# Designing a minibinder for a Sphingomonas YbjN domain-containing protein

The site on this YbjN domain-containing protein from Sphingomonas poses a problem of mixed chemistry. One helix presents acidic side chains beside a tryptophan and other nonpolar groups, while neighbouring loops offer basic residues, amides and exposed backbone. A binder must cover the nonpolar surface while accommodating the polar groups around it. The design examined here is a 66-residue minibinder. All structures and outcomes are computational predictions, and none has been checked by experiment.

Target sequence: MAISALALSGALAVATPALAKGEAQDRVIDISDIKTVAGVMMQAGYKADIKKSESGQEYIASGVNGSEFTVRFYGCKNNTGCDSLEFFSWYKKQPHFSPALANEWNRDKRFLKVAIDADGDLVEYIYLSAIGKTTYANFIDYIEWYAQMDVSLGKFLNEKAEPAKETAKDAAK

Starting binder sequence: MSLPEEFLASMTPEQRERLDAIEVDDEDGFPELRALIQEVMGGRADDAEKRAVRSRVFRALAEASS

Co-folded model of the target and the binder:
Amino acid sequence: MAISALALSGALAVATPALAKGEAQDRVIDISDIKTVAGVMMQAGYKADIKKSESGQEYIASGVNGSEFTVRFYGCKNNTGCDSLEFFSWYKKQPHFSPALANEWNRDKRFLKVAIDADGDLVEYIYLSAIGKTTYANFIDYIEWYAQMDVSLGKFLNEKAEPAKETAKDAAK
Amino acid sequence: MSLPEEFLASMTPEQRERLDAIEVDDEDGFPELRALIQEVMGGRADDAEKRAVRSRVFRALAEASS
């Protein structure tokens, strides 16, 4: 496996910033507050568009490197004071989606979990309590884990689709 | 998506071997990528820039292994 032929579209510049950037990492943020979370995400370089569901509950639409996800909030009072939040996206059902496939992923992965929902769609999530104090670094680290494992999940699902198709064709004997 | 020549040129041969060895399918590949990017970029880049580079590198590794 080689990656040396791949290029980033921008030059990597060596900046000479003060080391004060590391000090912001330990600041406490209120992740129970949707507007605070959106602001923090934008500060970290993620999209964070606050939207409303049909019920009026706010959520955040986000994405990184062409992959979209949402931040969903639960146990809120008037869209704040939420008890928990969830990084979430999903795949529309495919013939190879099954509880067994979901378990194949879940048994070996710690940070991103999947399930087959009632419609047969595959959902992916990281779920966090918003109770108590949270540091900026800890919260952003969960987003980075989500984004990275989302890439790995896409690869995993694509690889599982190809063998299933090939096997089905061969079985028509 | 590709890495800039300057970024790749700043890596030692040993660092390039470590980059090529990262397994996208292995959850522990992410901590290895973090360590590698910290070595190459050091404290010279801020945290947001390092996260952006990690994200682009990881996606490129996943695409190359597909």

Every edit is to the binder, and each variant is built on and compared with the running best, initially the starting design.

## The central helix of the target

The first variant, I22L+F30S, ranks far lower. Binder I22 is a loop residue with no stable contact to the target, whereas F30, in the binder's third helix, lies against target E144, W145 and Q148. The variant cannot be placed reliably on the target. Serine would leave uncovered much of the surface beneath the ring, a plausible cause, although a contribution from I22L cannot be excluded.

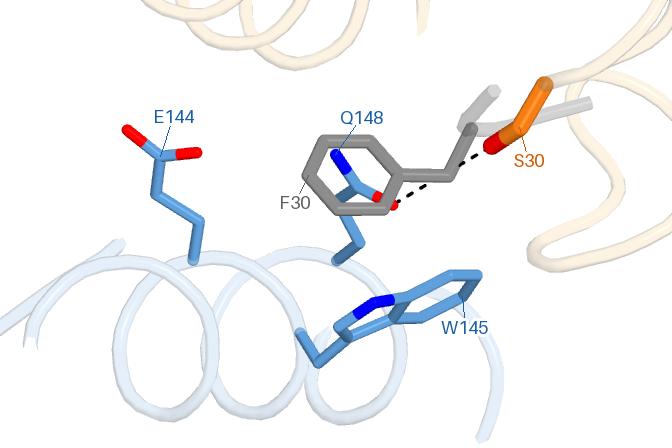
F30S beside target E144, W145 and Q148, with the old side chain in gray, the new one in orange and target residues in blue. Dashes in these pictures mark polar contacts in a single prediction; the description keeps to bonds found in a majority of the models.

With F30W+L61K, the modelled interface deteriorates sharply. Tryptophan meets the same target residues as phenylalanine, and position 61, in the fourth helix, has no lasting contact before or after. However, the binder shifts: its P31 leaves target W145, and its D25 loses the salt bridge to target K155. The larger ring may force this movement, or lysine may disturb the binder's own packing.

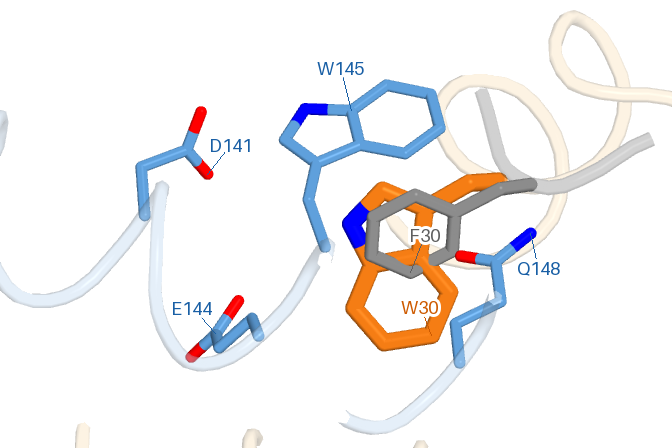
F30W with target D141, E144, W145 and Q148.

R34S+E49Q also ranks far below the running best. Binder R34, a turn along from F30, forms salt bridges with target D141 and E144, while E49 makes no persistent contact. No dependable binding geometry emerges for the variant. Serine has neither the reach nor the charge to serve these carboxylates, which makes R34S the likelier cause of the two.

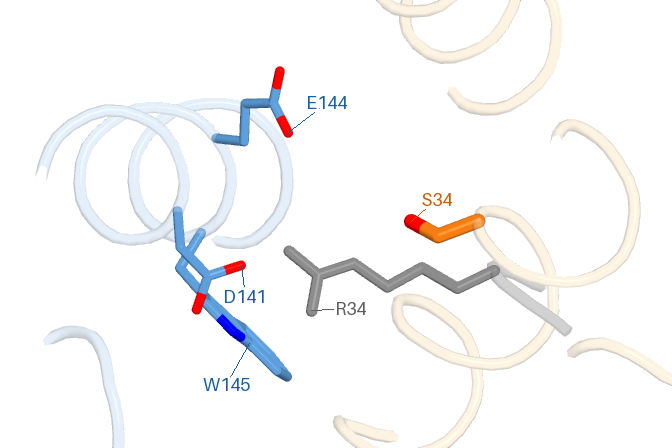
R34S with target D141, E144 and W145.

R54Y, made alone, brings a large fall in rank. From the fourth helix, binder R54 forms its own salt bridge to target E144; with tyrosine, the placement of the binder becomes uncertain. A phenol can donate a hydrogen bond but offers no countercharge, suggesting that this acidic patch favors a cation.

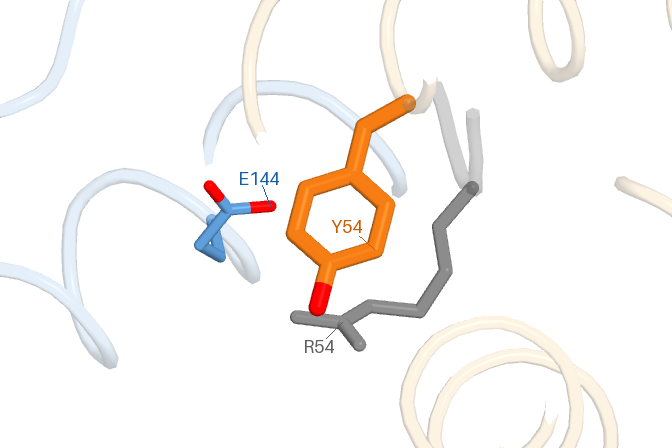
R54Y beside target E144.

F30K ranks far lower too. Lysine might seem suited to nearby target E144, but it removes the ring lying across that residue, W145 and Q148, and the prediction settles on no reliable complex. This single edit shows that position 30 matters in itself. Together with the serine and tryptophan variants, it suggests a need for a flat, nonpolar side chain of about phenylalanine's size.

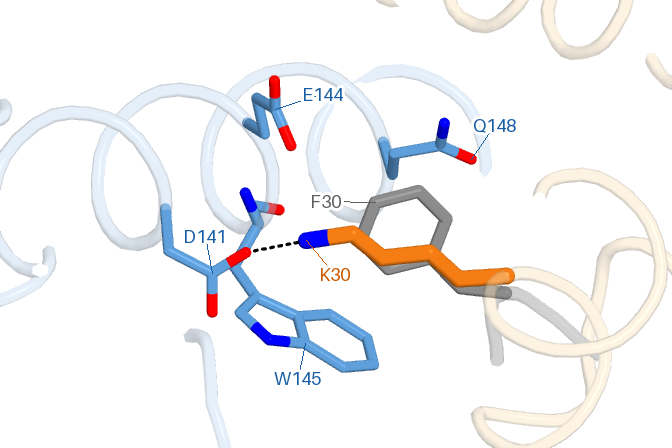
F30K with target D141, E144, W145 and Q148.

Under R34P, the modelled interface deteriorates severely. The arginine that paired with target D141 and E144 is gone, and no trustworthy arrangement remains to inspect. Proline also lacks the backbone NH that a helix normally needs, so distortion may compound the loss of charge. The starting design remains the running best.

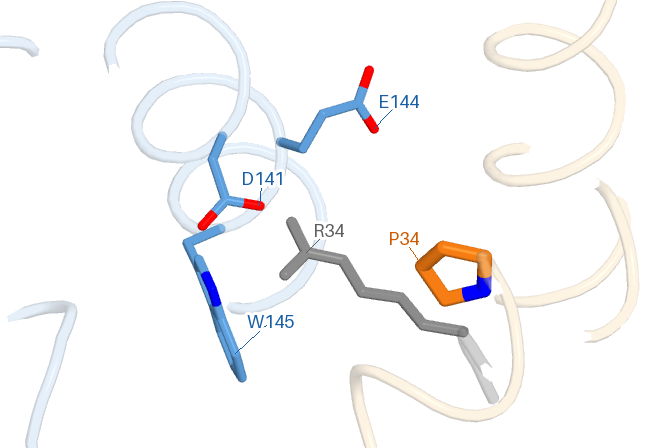
R34P with target D141, E144 and W145.

## Along the binder's fourth helix

The variant A48V ranks higher. Near the beginning of this helix, alanine only grazes target A44, whereas valine rests against it. The added methyl groups probably fill a small gap, making a nonpolar contact without burying a polar group. A48V is carried forward in the new running best.

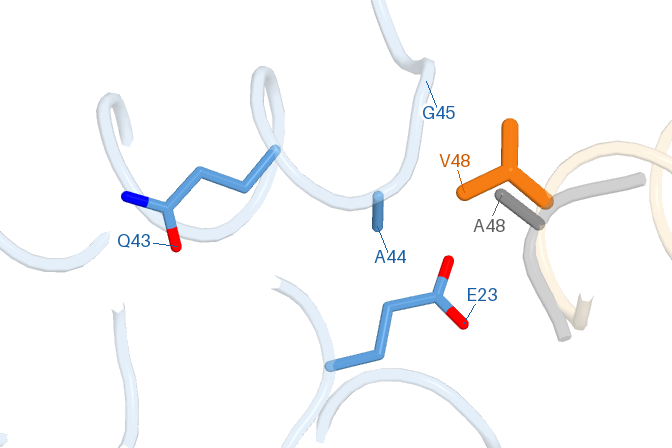
A48V with target E23, Q43, A44 and G45.

F58Y+R59E drops far below that design. Tyrosine preserves the contact of binder F58 with target Q148 and V151 and adds a hydrogen bond to target S152. Binder R59, however, had lain along target N65 and hydrogen-bonded to its backbone; glutamate merely brushes N65 and V151. Elsewhere, binder R51 gains contact with target Y46 and a salt bridge to E144, while binder D25 loses its pairing with target K155. A carboxylate cannot replace arginine as a hydrogen-bond donor, so R59E is the more obvious suspect, but neither edit is isolated.

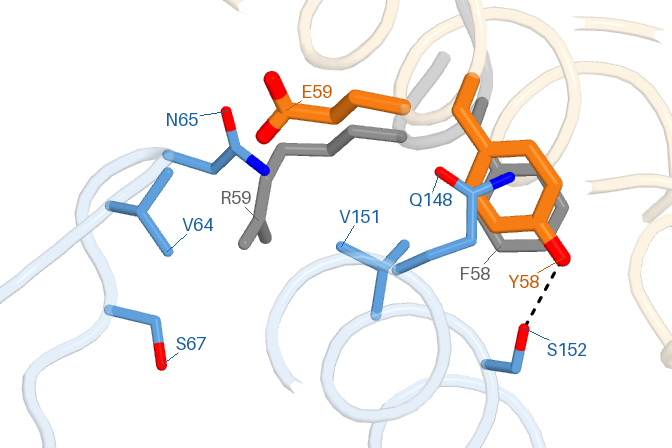
F58Y+R59E with target V64, N65, S67, Q148, V151 and S152.

With F58W+S65D, the modelled interface improves. Tryptophan retains contact with target Q148 and V151, extends to M149, and hydrogen-bonds to S152 and the backbone of Q148. Near the binder's C-terminus, S65 had only skimmed target K155 and E159; aspartate lies against K155 and forms a salt bridge with it. Binder R59 also gains a hydrogen bond to target S67 and contact with V151. An indole suits a partly polar surface, and an acid suits a lysine, so either edit or both could account for the gain. Both join A48V in the running best.

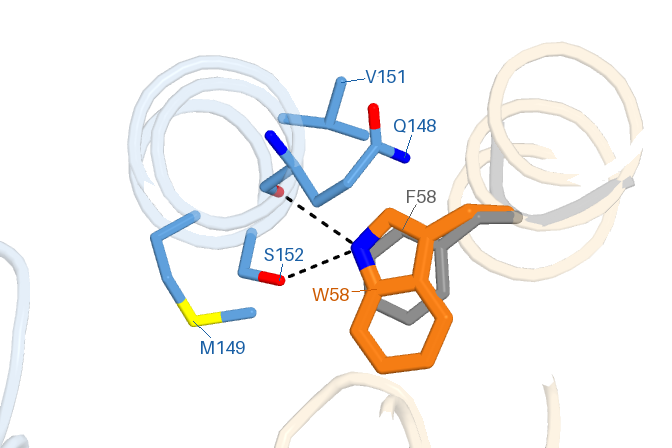
F58W with target Q148, M149, V151 and S152.

G29S+D46T leaves the rank essentially unchanged. Neither glycine nor serine at position 29, in the third helix, holds a contact with the target. Binder D46, in the loop before the fourth helix, has a marginal contact with target K21 that threonine does not maintain. That contact appears dispensable, at least in this pairing, and neither edit is retained.

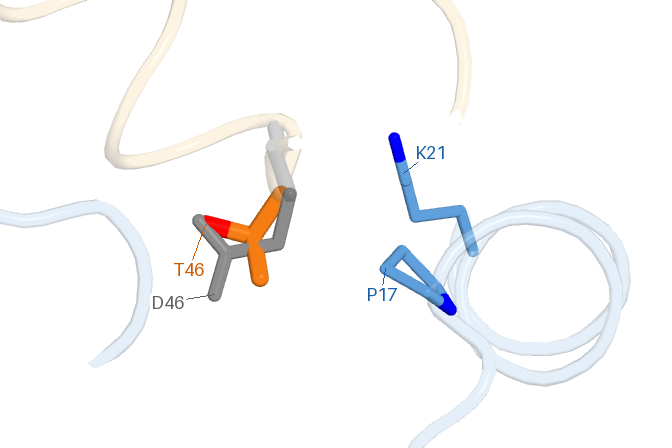
D46T with target P17 and K21.

V48I lowers the rank steeply. Isoleucine still sits against target A44, but the binder moves. Its V24 gains contact with target S152, while its E27 loses contact with target K109 and W145 and its hydrogen bond to the backbone of F111. Since valine outranks both alanine and isoleucine, the space seems narrowly sized, with one extra carbon apparently enough to displace distant parts of the interface.

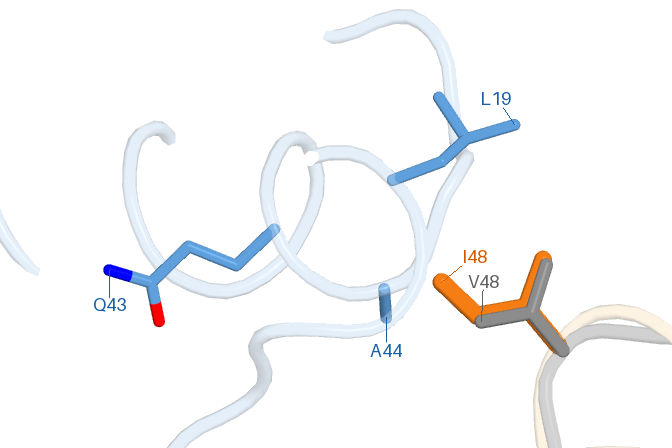
V48I with target L19, Q43 and A44, the old binder laid onto the new pose.

## Charged residues across the interface

R54Y, now on the design carrying A48V+F58W+S65D, ranks lower. This time the complex can be inspected: tyrosine lies against target E144 and hydrogen-bonds to it, replacing the salt bridge. Binder R51 takes up a salt bridge to E144, while binder S55 loses a hydrogen bond to target N65. The penalty is smaller than before, perhaps because the retained edits help hold the binder in place, but both backgrounds favor arginine.

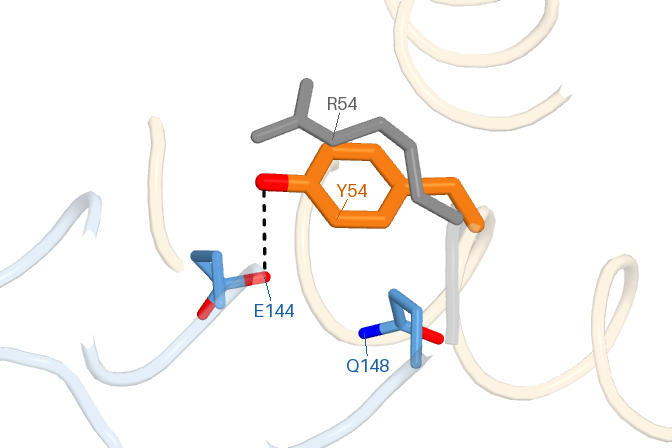
R54Y with target E144 and Q148.

The charge reversal E27R makes the modelled interface deteriorate. Binder E27 nestles among target K109, R110, W145 and M149, accepts hydrogen bonds from the backbone of R110 and F111, and forms a salt bridge with R110. Arginine has only a hydrogen bond from its own backbone to R110, and brings like charges together. Binder V24 also trades its backbone hydrogen bond to target S152 for simple packing, and binder D65 approaches the similarly charged target E159. Backbone NH groups beside a basic side chain make a natural site for a carboxylate, which probably explains the loss.

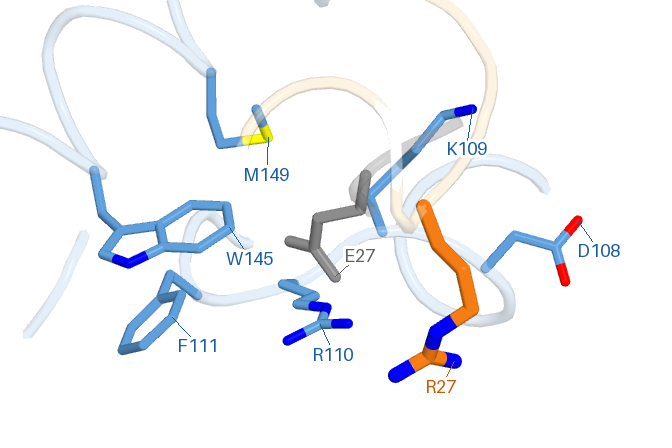
E27R with target D108, K109, R110, F111, W145 and M149.

R51E, a reversal in the other direction, ranks far lower. Binder R51 hydrogen-bonds to the backbone of target A44 and stretches across Y46, I140 and E144. With glutamate, no convincing complex is predicted. The shorter side chain cannot donate that hydrogen bond and would put negative charge near E144, so length, hydrogen bonding and charge may all contribute.

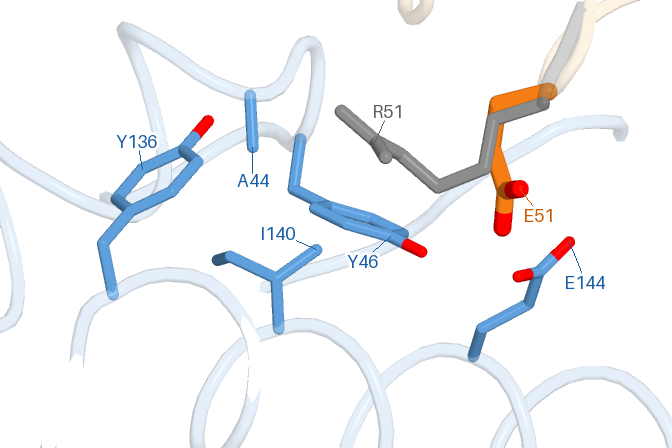
R51E with target A44, Y46, Y136, I140 and E144, the variant laid onto the earlier design's pose.

For R34Y+V48A, the deterioration is large. Tyrosine makes no sustained contact where arginine paired with target D141 and E144, and alanine gives up the packing against target A44. Hydrogen bonds from binder D47, R51 and S55 to target Q25, A44 and N65, respectively, also disappear, although S55 finds target Q148 and binder V24 meets target S152. Because V48A undoes an earlier gain, the cost of R34Y is not separable. Still, every variant lacking R34 is consistent with a need for its charge.

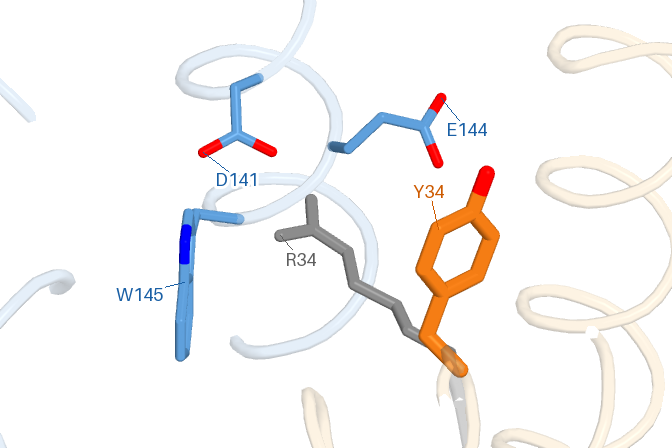
R34Y with target D141, E144 and W145.

## The loop before the fourth helix

D46K ranks far lower. The original aspartate makes only glancing contact with target K21, yet with lysine the binder has no well-defined position. Repulsion from K21 is conceivable, but the tolerance of threonine argues against an essential charge pair.

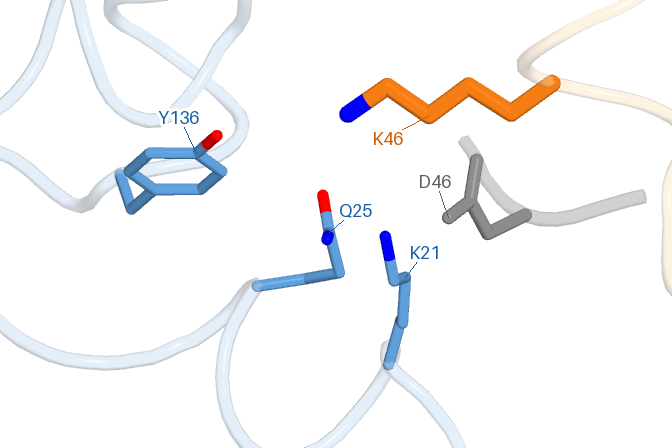
D46K with target K21, Q25 and Y136, the variant laid onto the earlier design's pose.

The neutral replacement D46Q likewise falls far in rank. It removes the same faint contact with target K21 and leaves the complex uncertain, so repulsion cannot explain both results, and the contacts offer no answer. One possibility lies within the binder: aspartate and threonine are good at capping the start of a helix, whereas lysine and glutamine are poor at it.

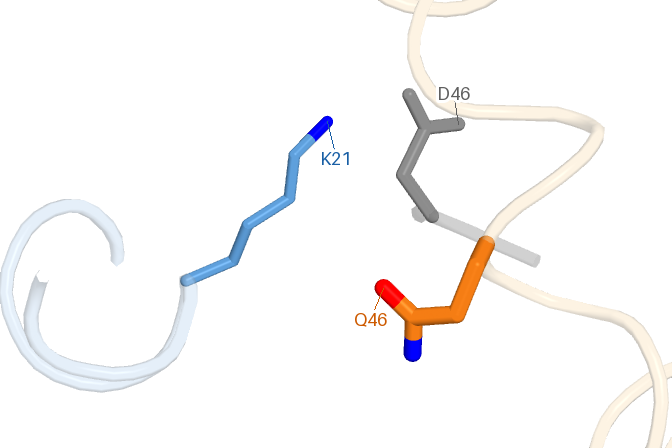
D46Q beside target K21, the variant laid onto the earlier design's pose.

## What the target favors

The best design overall carries A48V+F58W+S65D. It ranks far higher than the start, and its interface is predicted with confidence.

Final binder sequence: MSLPEEFLASMTPEQRERLDAIEVDDEDGFPELRALIQEVMGGRADDVEKRAVRSRVWRALAEADS

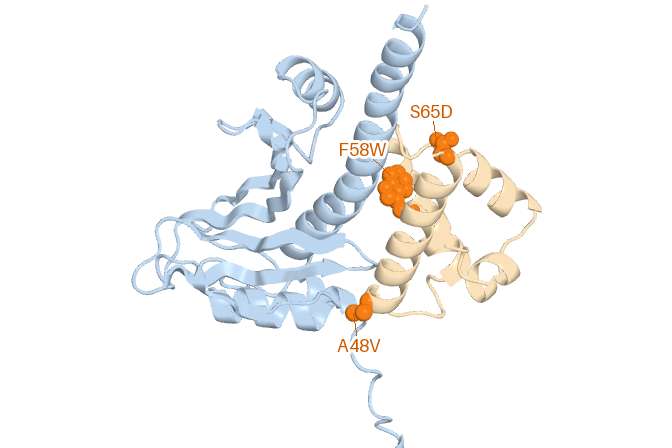
The whole final complex, with the target in pale blue, the binder in pale orange and side chains that differ from the start as orange spheres.

The predictions favor a binder that matches charge locally. Arginines at 34 and 54 serve the acidic patch of target D141 and E144, while another at 51 spans target Y46 and I140 and reaches the backbone of A44. Glutamate at 27 suits the target loop around R110 and F111. With less direct support, the models also favor arginine at 59 near target N65 and S67, and aspartate at 65 opposite target K155.

Nonpolar contacts appear to need careful sizing: phenylalanine at 30 against target W145, and valine at 48 against target A44. Tryptophan at 58 fits the target surface from Q148 to S152, though its benefit is seen only together with S65D. Position 46 appears to need a short polar residue such as aspartate or threonine. The predictions disfavor reversing or removing the central charges, replacing F30, enlarging V48, and placing long side chains at 46.